The target is a DUF296 domain-containing protein from Caldisphaera sp.

Target sequence: MKHRIDKNFIIAKLDKDEDLMFQLENLAVLYNINAGIILTGIGMLKNFEVGYFNGSNYDSININERYELVSMHGSITKNEPRLHIHVGLASPKKELIGGHLIRATVDPLVELTILKIDGSFSRVYNPETNLKEFDPVI

Starting minibinder sequence: NKAVEALLKALEDSGEPDIESYVEEVHEEFGVPEKELRRGVKGSSDKLEGIAFVVIRYQRENQ

Backbone model:
């Protein structure tokens, strides 16, 4: 992975066979990100899992083929789950799927930009939704 | 982390034969499970950088 910061923008290029979620955690550690926004992510992914929240759990699919990463957006918080990321992925036939990103491997690359915000974001459990919800205040 | 970087540099300079020797030595020095260190090896194109990140993360969670 190659990366740098310019003002509050972390710009990274991930390489083939890198674990996307692992390297996002590493960027959060390296740049001390306790409040972040994933602004863009483009490239290609393989061996990925995307989910849909059914009210209790994520119903997910696993795809071992290589898809085009056409969108990636999310938030980075101080506490777990530290990463919350949604993706759009195009098949070789250009059919778009997407959802809640669980895991992915980079192939051949991903270009991404993260905005570092000073202070913290949190995840706070809400029993009404059964989710650890984003809180930009605490 | 300077301590992690210093250990990895010392192992590299000593001519350690492979990445599995680094995983074992880092496990002995820092107490990080070898499974987690191998996740760093697999998850990064720079294997030593991947190990360093795993150690730093483990230390934060246990301090």

All structures and effects on binding are computed predictions, untested by experiment.

The first variant puts tyrosine in place of Gly50 and tryptophan in place of Arg60, both in the binder's fourth helix. The starting design, which is the incumbent, has no reliable placement on the target, so neither residue has assignable contacts. With this pair, predicted binding goes down. The variant has no reliable placement either.

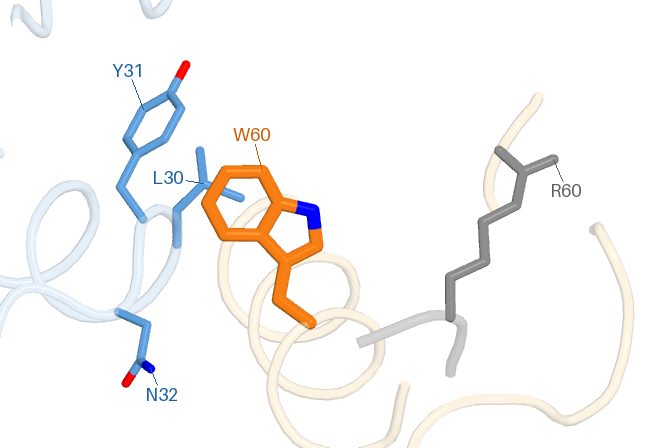
Tryptophan (orange) in place of Arg60 (gray), with target Leu30, Tyr31 and Asn32 (blue) and the old binder overlaid on the new pose. Here and below, any dashes link polar atoms that lie close in one sampled model; the discussion ignores those that don't recur across predictions.

The next variant has lysine in place of Phe53, also in the fourth helix. Against the incumbent, this mutation is predicted to make a poorer binder. The pose remains uncertain, though trading an aromatic ring for a charge may remove useful nonpolar surface.

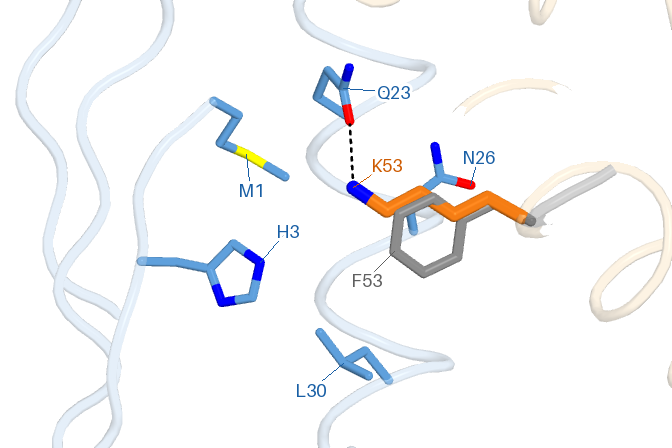
Lysine in place of Phe53, with target Met1, His3, Gln23, Asn26 and Leu30.

If the binder is given glutamine in place of Arg39, in its third helix, and proline in place of Ser45, in the following loop, it is predicted to bind the target worse. No dependable contacts are available to explain why.

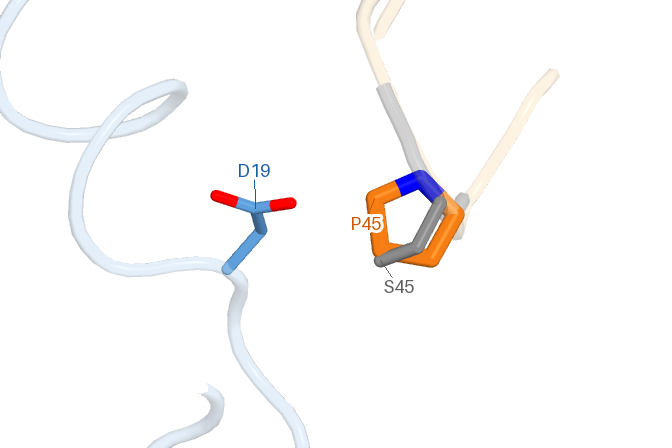
Proline in place of Ser45, with target Asp19 and the old binder overlaid on the new pose.

Carrying glutamate in place of Gly50 and glutamine in place of Arg60, the binder is expected to bind the target less readily. Both mutations make the fourth helix more negative, but without a settled pose the role of charge is unclear.

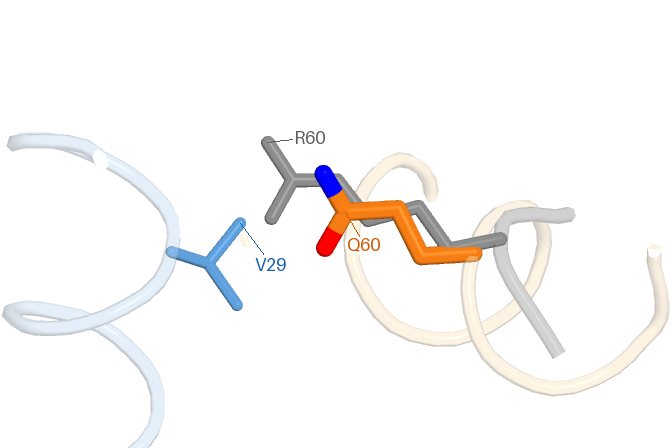
Glutamine in place of Arg60, with target Val29.

With aspartate in place of Ser45 in the loop and alanine in place of Arg57 in the fourth helix, modelled binding goes down. The placement is still unresolved, and neither mutation can be singled out.

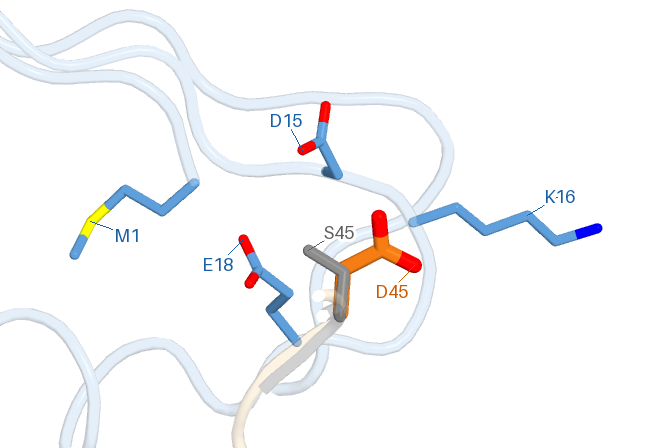
Aspartate in place of Ser45, with target Met1, Asp15, Lys16 and Glu18.

Against the incumbent, glutamate in place of loop residue Ser44 and histidine in place of Phe53 are predicted to leave a weaker binder. No trustworthy pose emerges. Like lysine, histidine makes position 53 more polar, which may contribute.

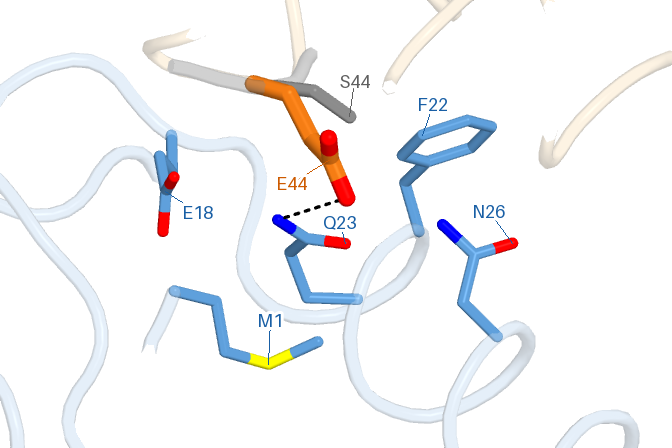
Glutamate in place of Ser44, with target Met1, Glu18, Phe22, Gln23 and Asn26.

If the binder receives aspartate in place of Ser45, this time with valine in place of Gly50, it is expected to bind worse. Valine is a mediocre helix former, but the uncertain pose leaves the cause open.

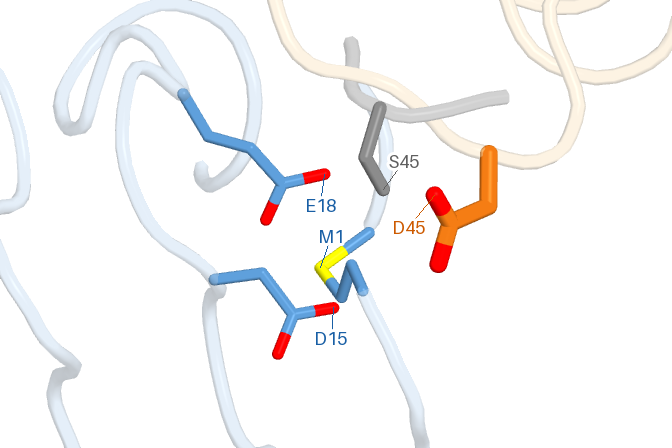
Aspartate in place of Ser45, with target Met1, Asp15 and Glu18.

Bearing leucine in place of Ser44 and asparagine in place of Arg57, the binder is predicted to engage the target less readily. Again there is no defined interface to interpret.

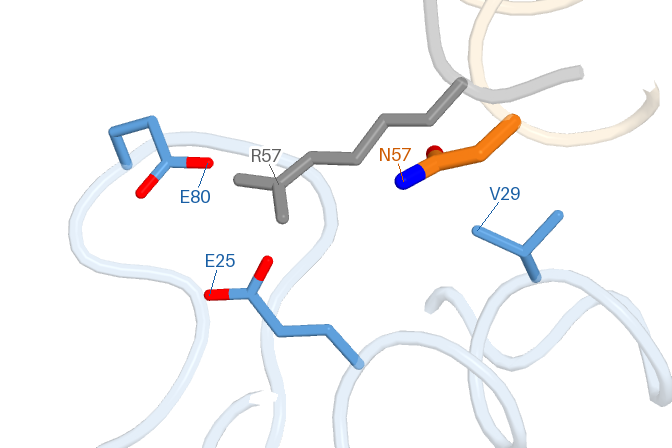
Asparagine in place of Arg57, with target Glu25, Val29 and Glu80.

With valine in place of Arg39 and isoleucine in place of Ser44, computed binding falls. The added nonpolar side chains do not settle the pose, and the starting design remains the incumbent.

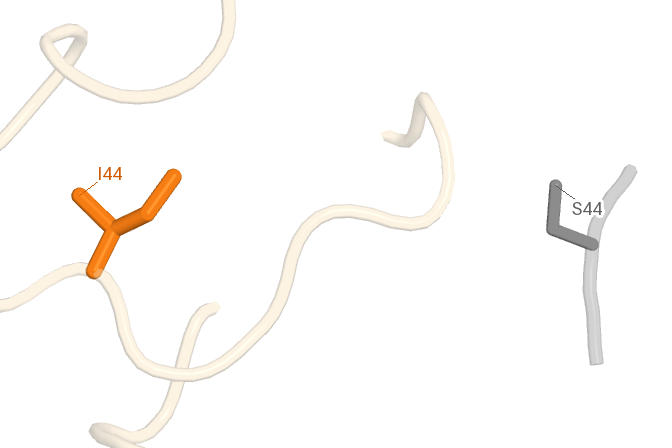
Isoleucine in place of Ser44, with the old binder overlaid on the new pose and no target residue near enough to draw.

Another variant puts tyrosine in place of Val4, a first-helix residue with no assignable contacts. Against the incumbent, it is predicted to be a better binder, and the mutation is carried forward. The binder now adopts a defined pose, with Tyr4 resting against target Leu30. The larger ring plausibly reaches a nonpolar patch on the target helix that valine cannot.

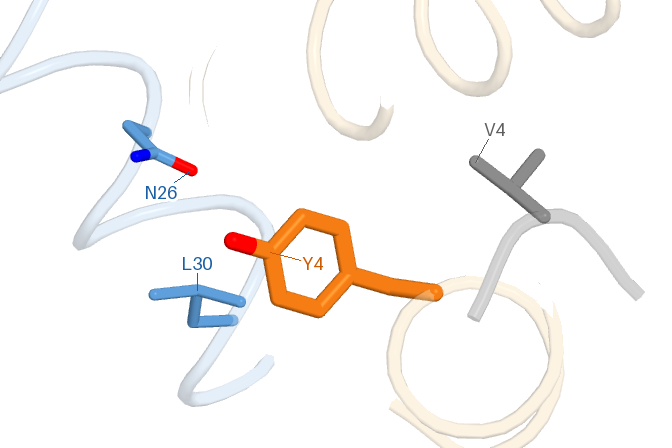
Tyrosine in place of Val4, with target Asn26 and Leu30 and the old binder overlaid on the new pose.

The next variant has valine in place of Asn1 and valine in place of Gly40. At the binder's N-terminus, Asn1 hydrogen-bonds to the backbone of target Val29 and lies against target Leu30, with which it also shares a backbone hydrogen bond. Gly40, in the third helix, grazes target Phe22. Given both valines, the binder is expected to bind far worse. The defined pose disappears, perhaps through lost hydrogen bonding at position 1 or crowding at position 40.

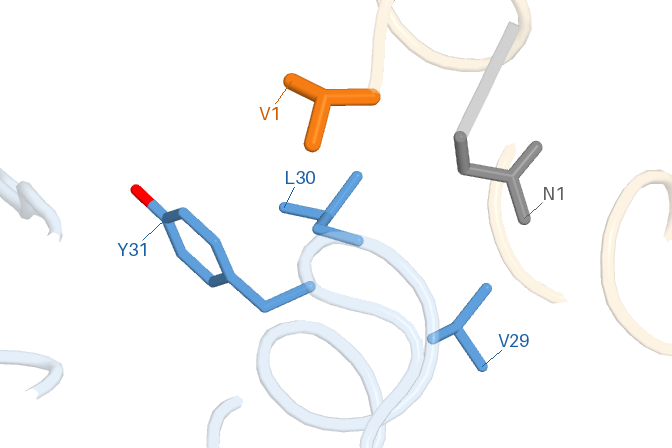
Valine in place of Asn1, with target Val29, Leu30 and Tyr31.

Leucine in place of Asn1 alters the same neighbor of target Val29 and Leu30, this time alone. So modified, the binder is predicted to bind about as before, and the incumbent stays. Leu1 still touches Leu30 but makes neither hydrogen bond. Elsewhere, binder Phe53 meets target Met1, binder Arg57 meets target Val29, and binder Arg60 bonds to the Val29 backbone and no longer sits near the like charge of target Arg82. These gains may offset the lost bonds.

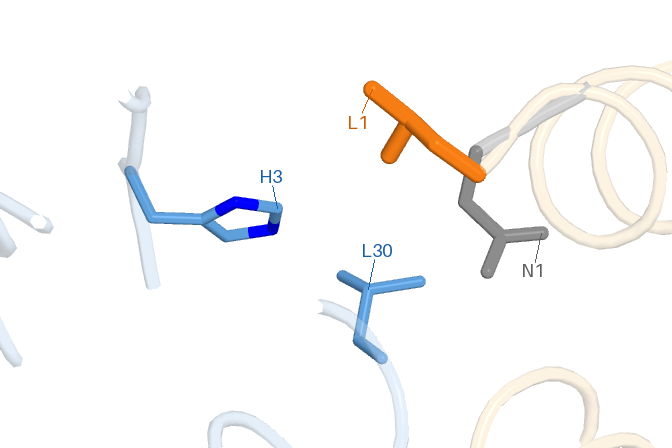
Leucine in place of Asn1, with target His3 and Leu30 and the old binder overlaid on the new pose.

Threonine in place of Tyr4 changes the first-helix residue that rests on target Leu30. With this mutation, predicted binding goes down. The binder can no longer be placed reliably. Threonine is short and branched like the original valine, which supports the inference that this position needs reach.

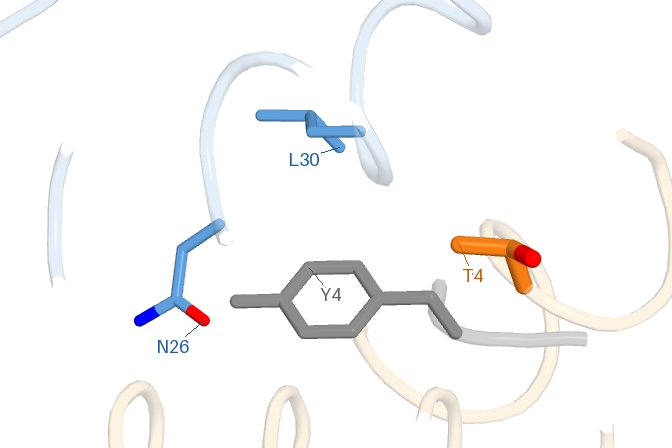
Threonine in place of Tyr4, with target Asn26 and Leu30.

Glutamine in place of Glu49 changes a fourth-helix residue that only brushes target Met1 and His3. Against the incumbent, the mutation is predicted to yield a stronger binder, and it is kept. Gln49 lies against target Met1 and hydrogen-bonds to its backbone, probably because an amide can donate a bond where a carboxylate cannot. The binder's Gly43 backbone and Arg57 gain hydrogen bonds to target Gln23 and Asn26, respectively, and its Phe53 contacts target Met1. Binder Asn1 loses its bonds to target Val29 and Leu30, and binder Ser45 its bond to target Met1.

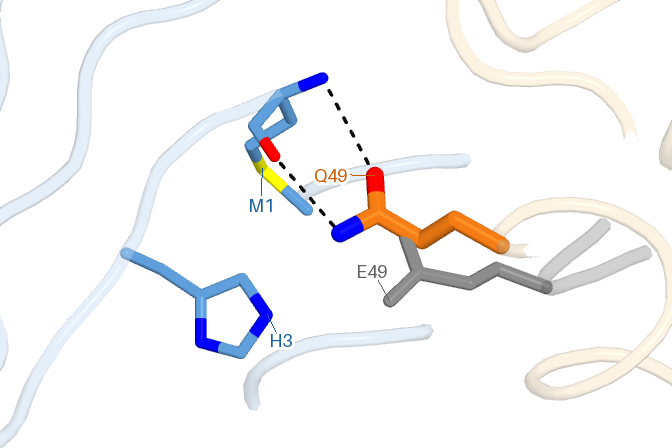
Glutamine in place of Glu49, with target Met1 and His3.

The next mutation is tryptophan in place of Arg39, which leans on target Phe22. If the binder takes this ring, it is predicted to bind worse. Trp39 only skims Phe22, and binder Arg57 loses its packing against target Asn26. The flexible arginine chain may fit the target's ring better than a rigid indole does.

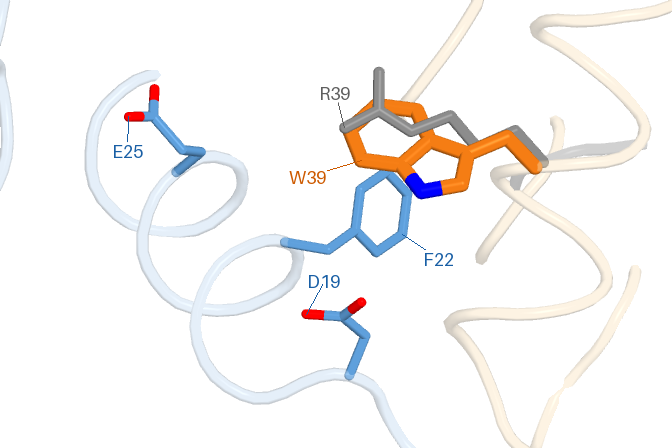
Tryptophan in place of Arg39, with target Asp19, Phe22 and Glu25.

Another variant combines leucine in place of Tyr4 with alanine in place of Arg60. Tyr4 contacts target Leu30, while Arg60 lies against target Val29 and hydrogen-bonds to its backbone. Carrying both mutations, the binder is predicted to bind less readily. Leu4 makes no lasting contact, Ala60 scarcely reaches Val29, and binder Asn1 leaves Leu30. Both replacements appear too short, although their effects cannot be separated.

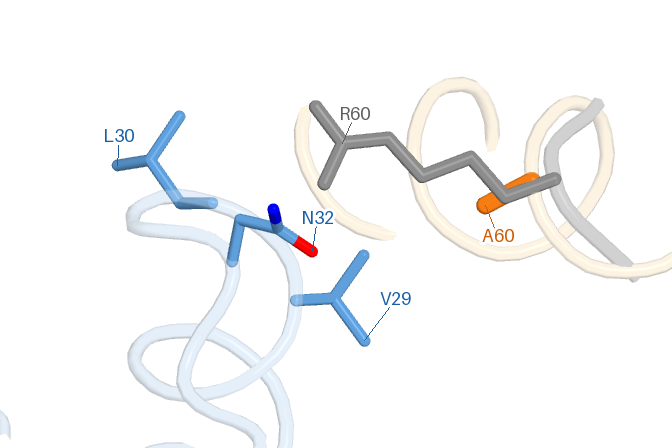
Alanine in place of Arg60, with target Val29, Leu30 and Asn32.

Methionine in place of Gln49 changes the residue that touches target Met1 and bonds to its backbone. Here, computed binding drops sharply. The pose becomes uncertain again. Methionine is similar in length but lacks the amide, suggesting that hydrogen bonding matters more than nonpolar bulk at this position.

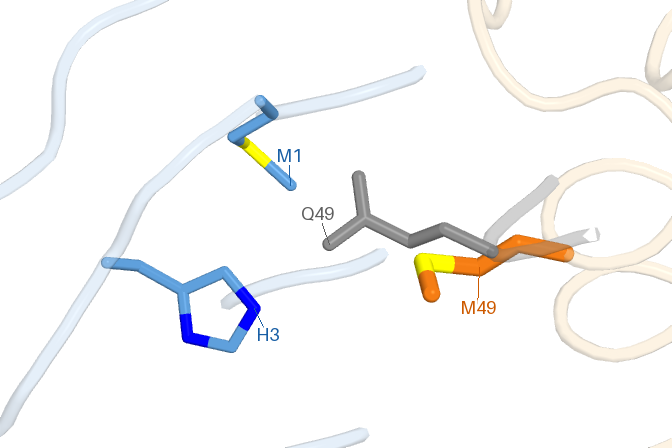
Methionine in place of Gln49, with target Met1 and His3.

The next variant has methionine in place of Asn1 and alanine in place of Gly43. Asn1 touches target Leu30, and Gly43, in the third helix, hydrogen-bonds through its backbone to target Gln23 and to the backbone of target Asp19. Against the incumbent, the pair is predicted to make a far better binder, and both mutations are retained. Binder Met1 covers target Leu30 and Tyr31. Ala43 keeps the Asp19 bond, loses the Gln23 bond and sits against target Phe22. Added nonpolar contact at both ends of the target helix is a likely reason, though neither mutation is tested alone.

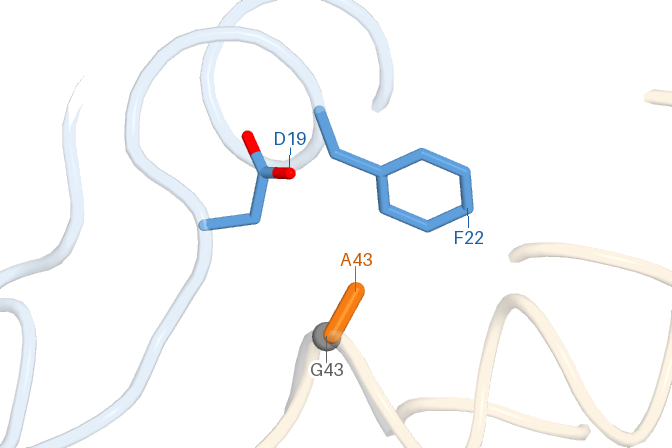
Alanine in place of Gly43, with target Asp19 and Phe22.

Another variant pairs lysine in place of Glu34 with glutamine in place of Val54. Glu34, in the third helix, has no persistent target contact, and Val54, in the fourth, grazes target Phe22. Given both, the binder is expected to bind better, and they are carried forward. Gln54 packs against Phe22 and hydrogen-bonds to target Asn26. Binder Arg57 also reaches Phe22, and binder Arg60 bonds to the backbone of target Leu30. The contacts point toward Gln54, but Lys34, which makes no lasting contact, could act through charge or helix stability.

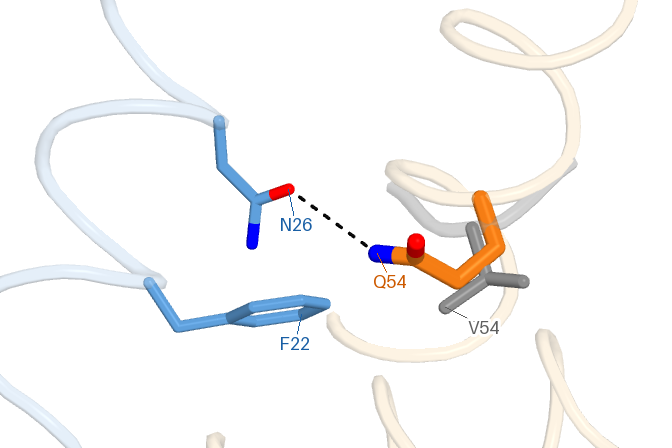
Glutamine in place of Val54, with target Phe22 and Asn26.

This variant is the best overall, with a confidently modelled interface and predicted binding far better than that of the starting design. It carries Met1, Tyr4, Lys34, Ala43, Gln49 and Gln54.

Final sequence: MKAYEALLKALEDSGEPDIESYVEEVHEEFGVPKKELRRGVKASSDKLQGIAFQVIRYQRENQ

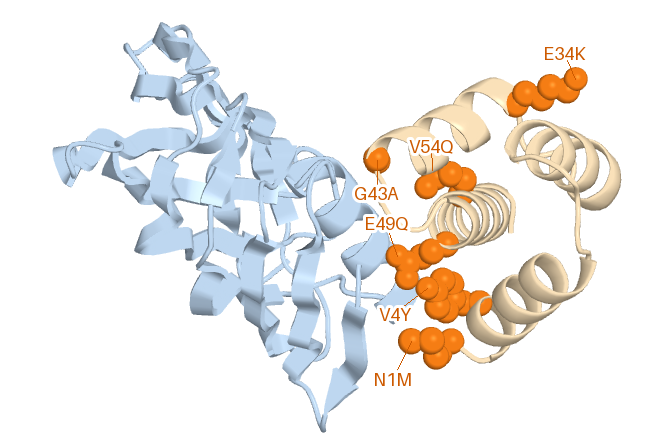
The final complex, with the target pale blue, the binder pale orange and side chains that differ from the start as orange spheres.

The predictions favor a binder that covers the nonpolar side chains of the target helix, Phe22, Val29, Leu30 and Tyr31, and surrounds them with hydrogen bonds. At one end, this means tyrosine at binder position 4, which in the final model contacts target Leu30 and bonds to target His3, alongside a flexible methionine at position 1 and a nonpolar ring at position 53. At the other, target Phe22 is enclosed by the binder's small Ala43 and the longer chains of Arg39, Gln54 and Arg57.

The favored polar groups are amides at binder positions 49 and 54, bonding to the target's Met1 backbone and Asn26, and long arginines at positions 57 and 60. Arg57 forms a salt bridge with target Glu25, and Arg60 bonds to the backbone of target Val29 and Leu30. In the binder's loop, Ser44 bonds to target Gln23, and Ser45 to target Asp15 and Glu18.

The predictions disfavor short side chains at binder position 4, glutamate or methionine at 49, lysine at 53 and tryptophan at 39. Replacing Gly40, Gly50, either loop serine, Arg57 or Arg60 also warrants caution, although that evidence comes only from paired mutations, mostly in designs without a settled pose.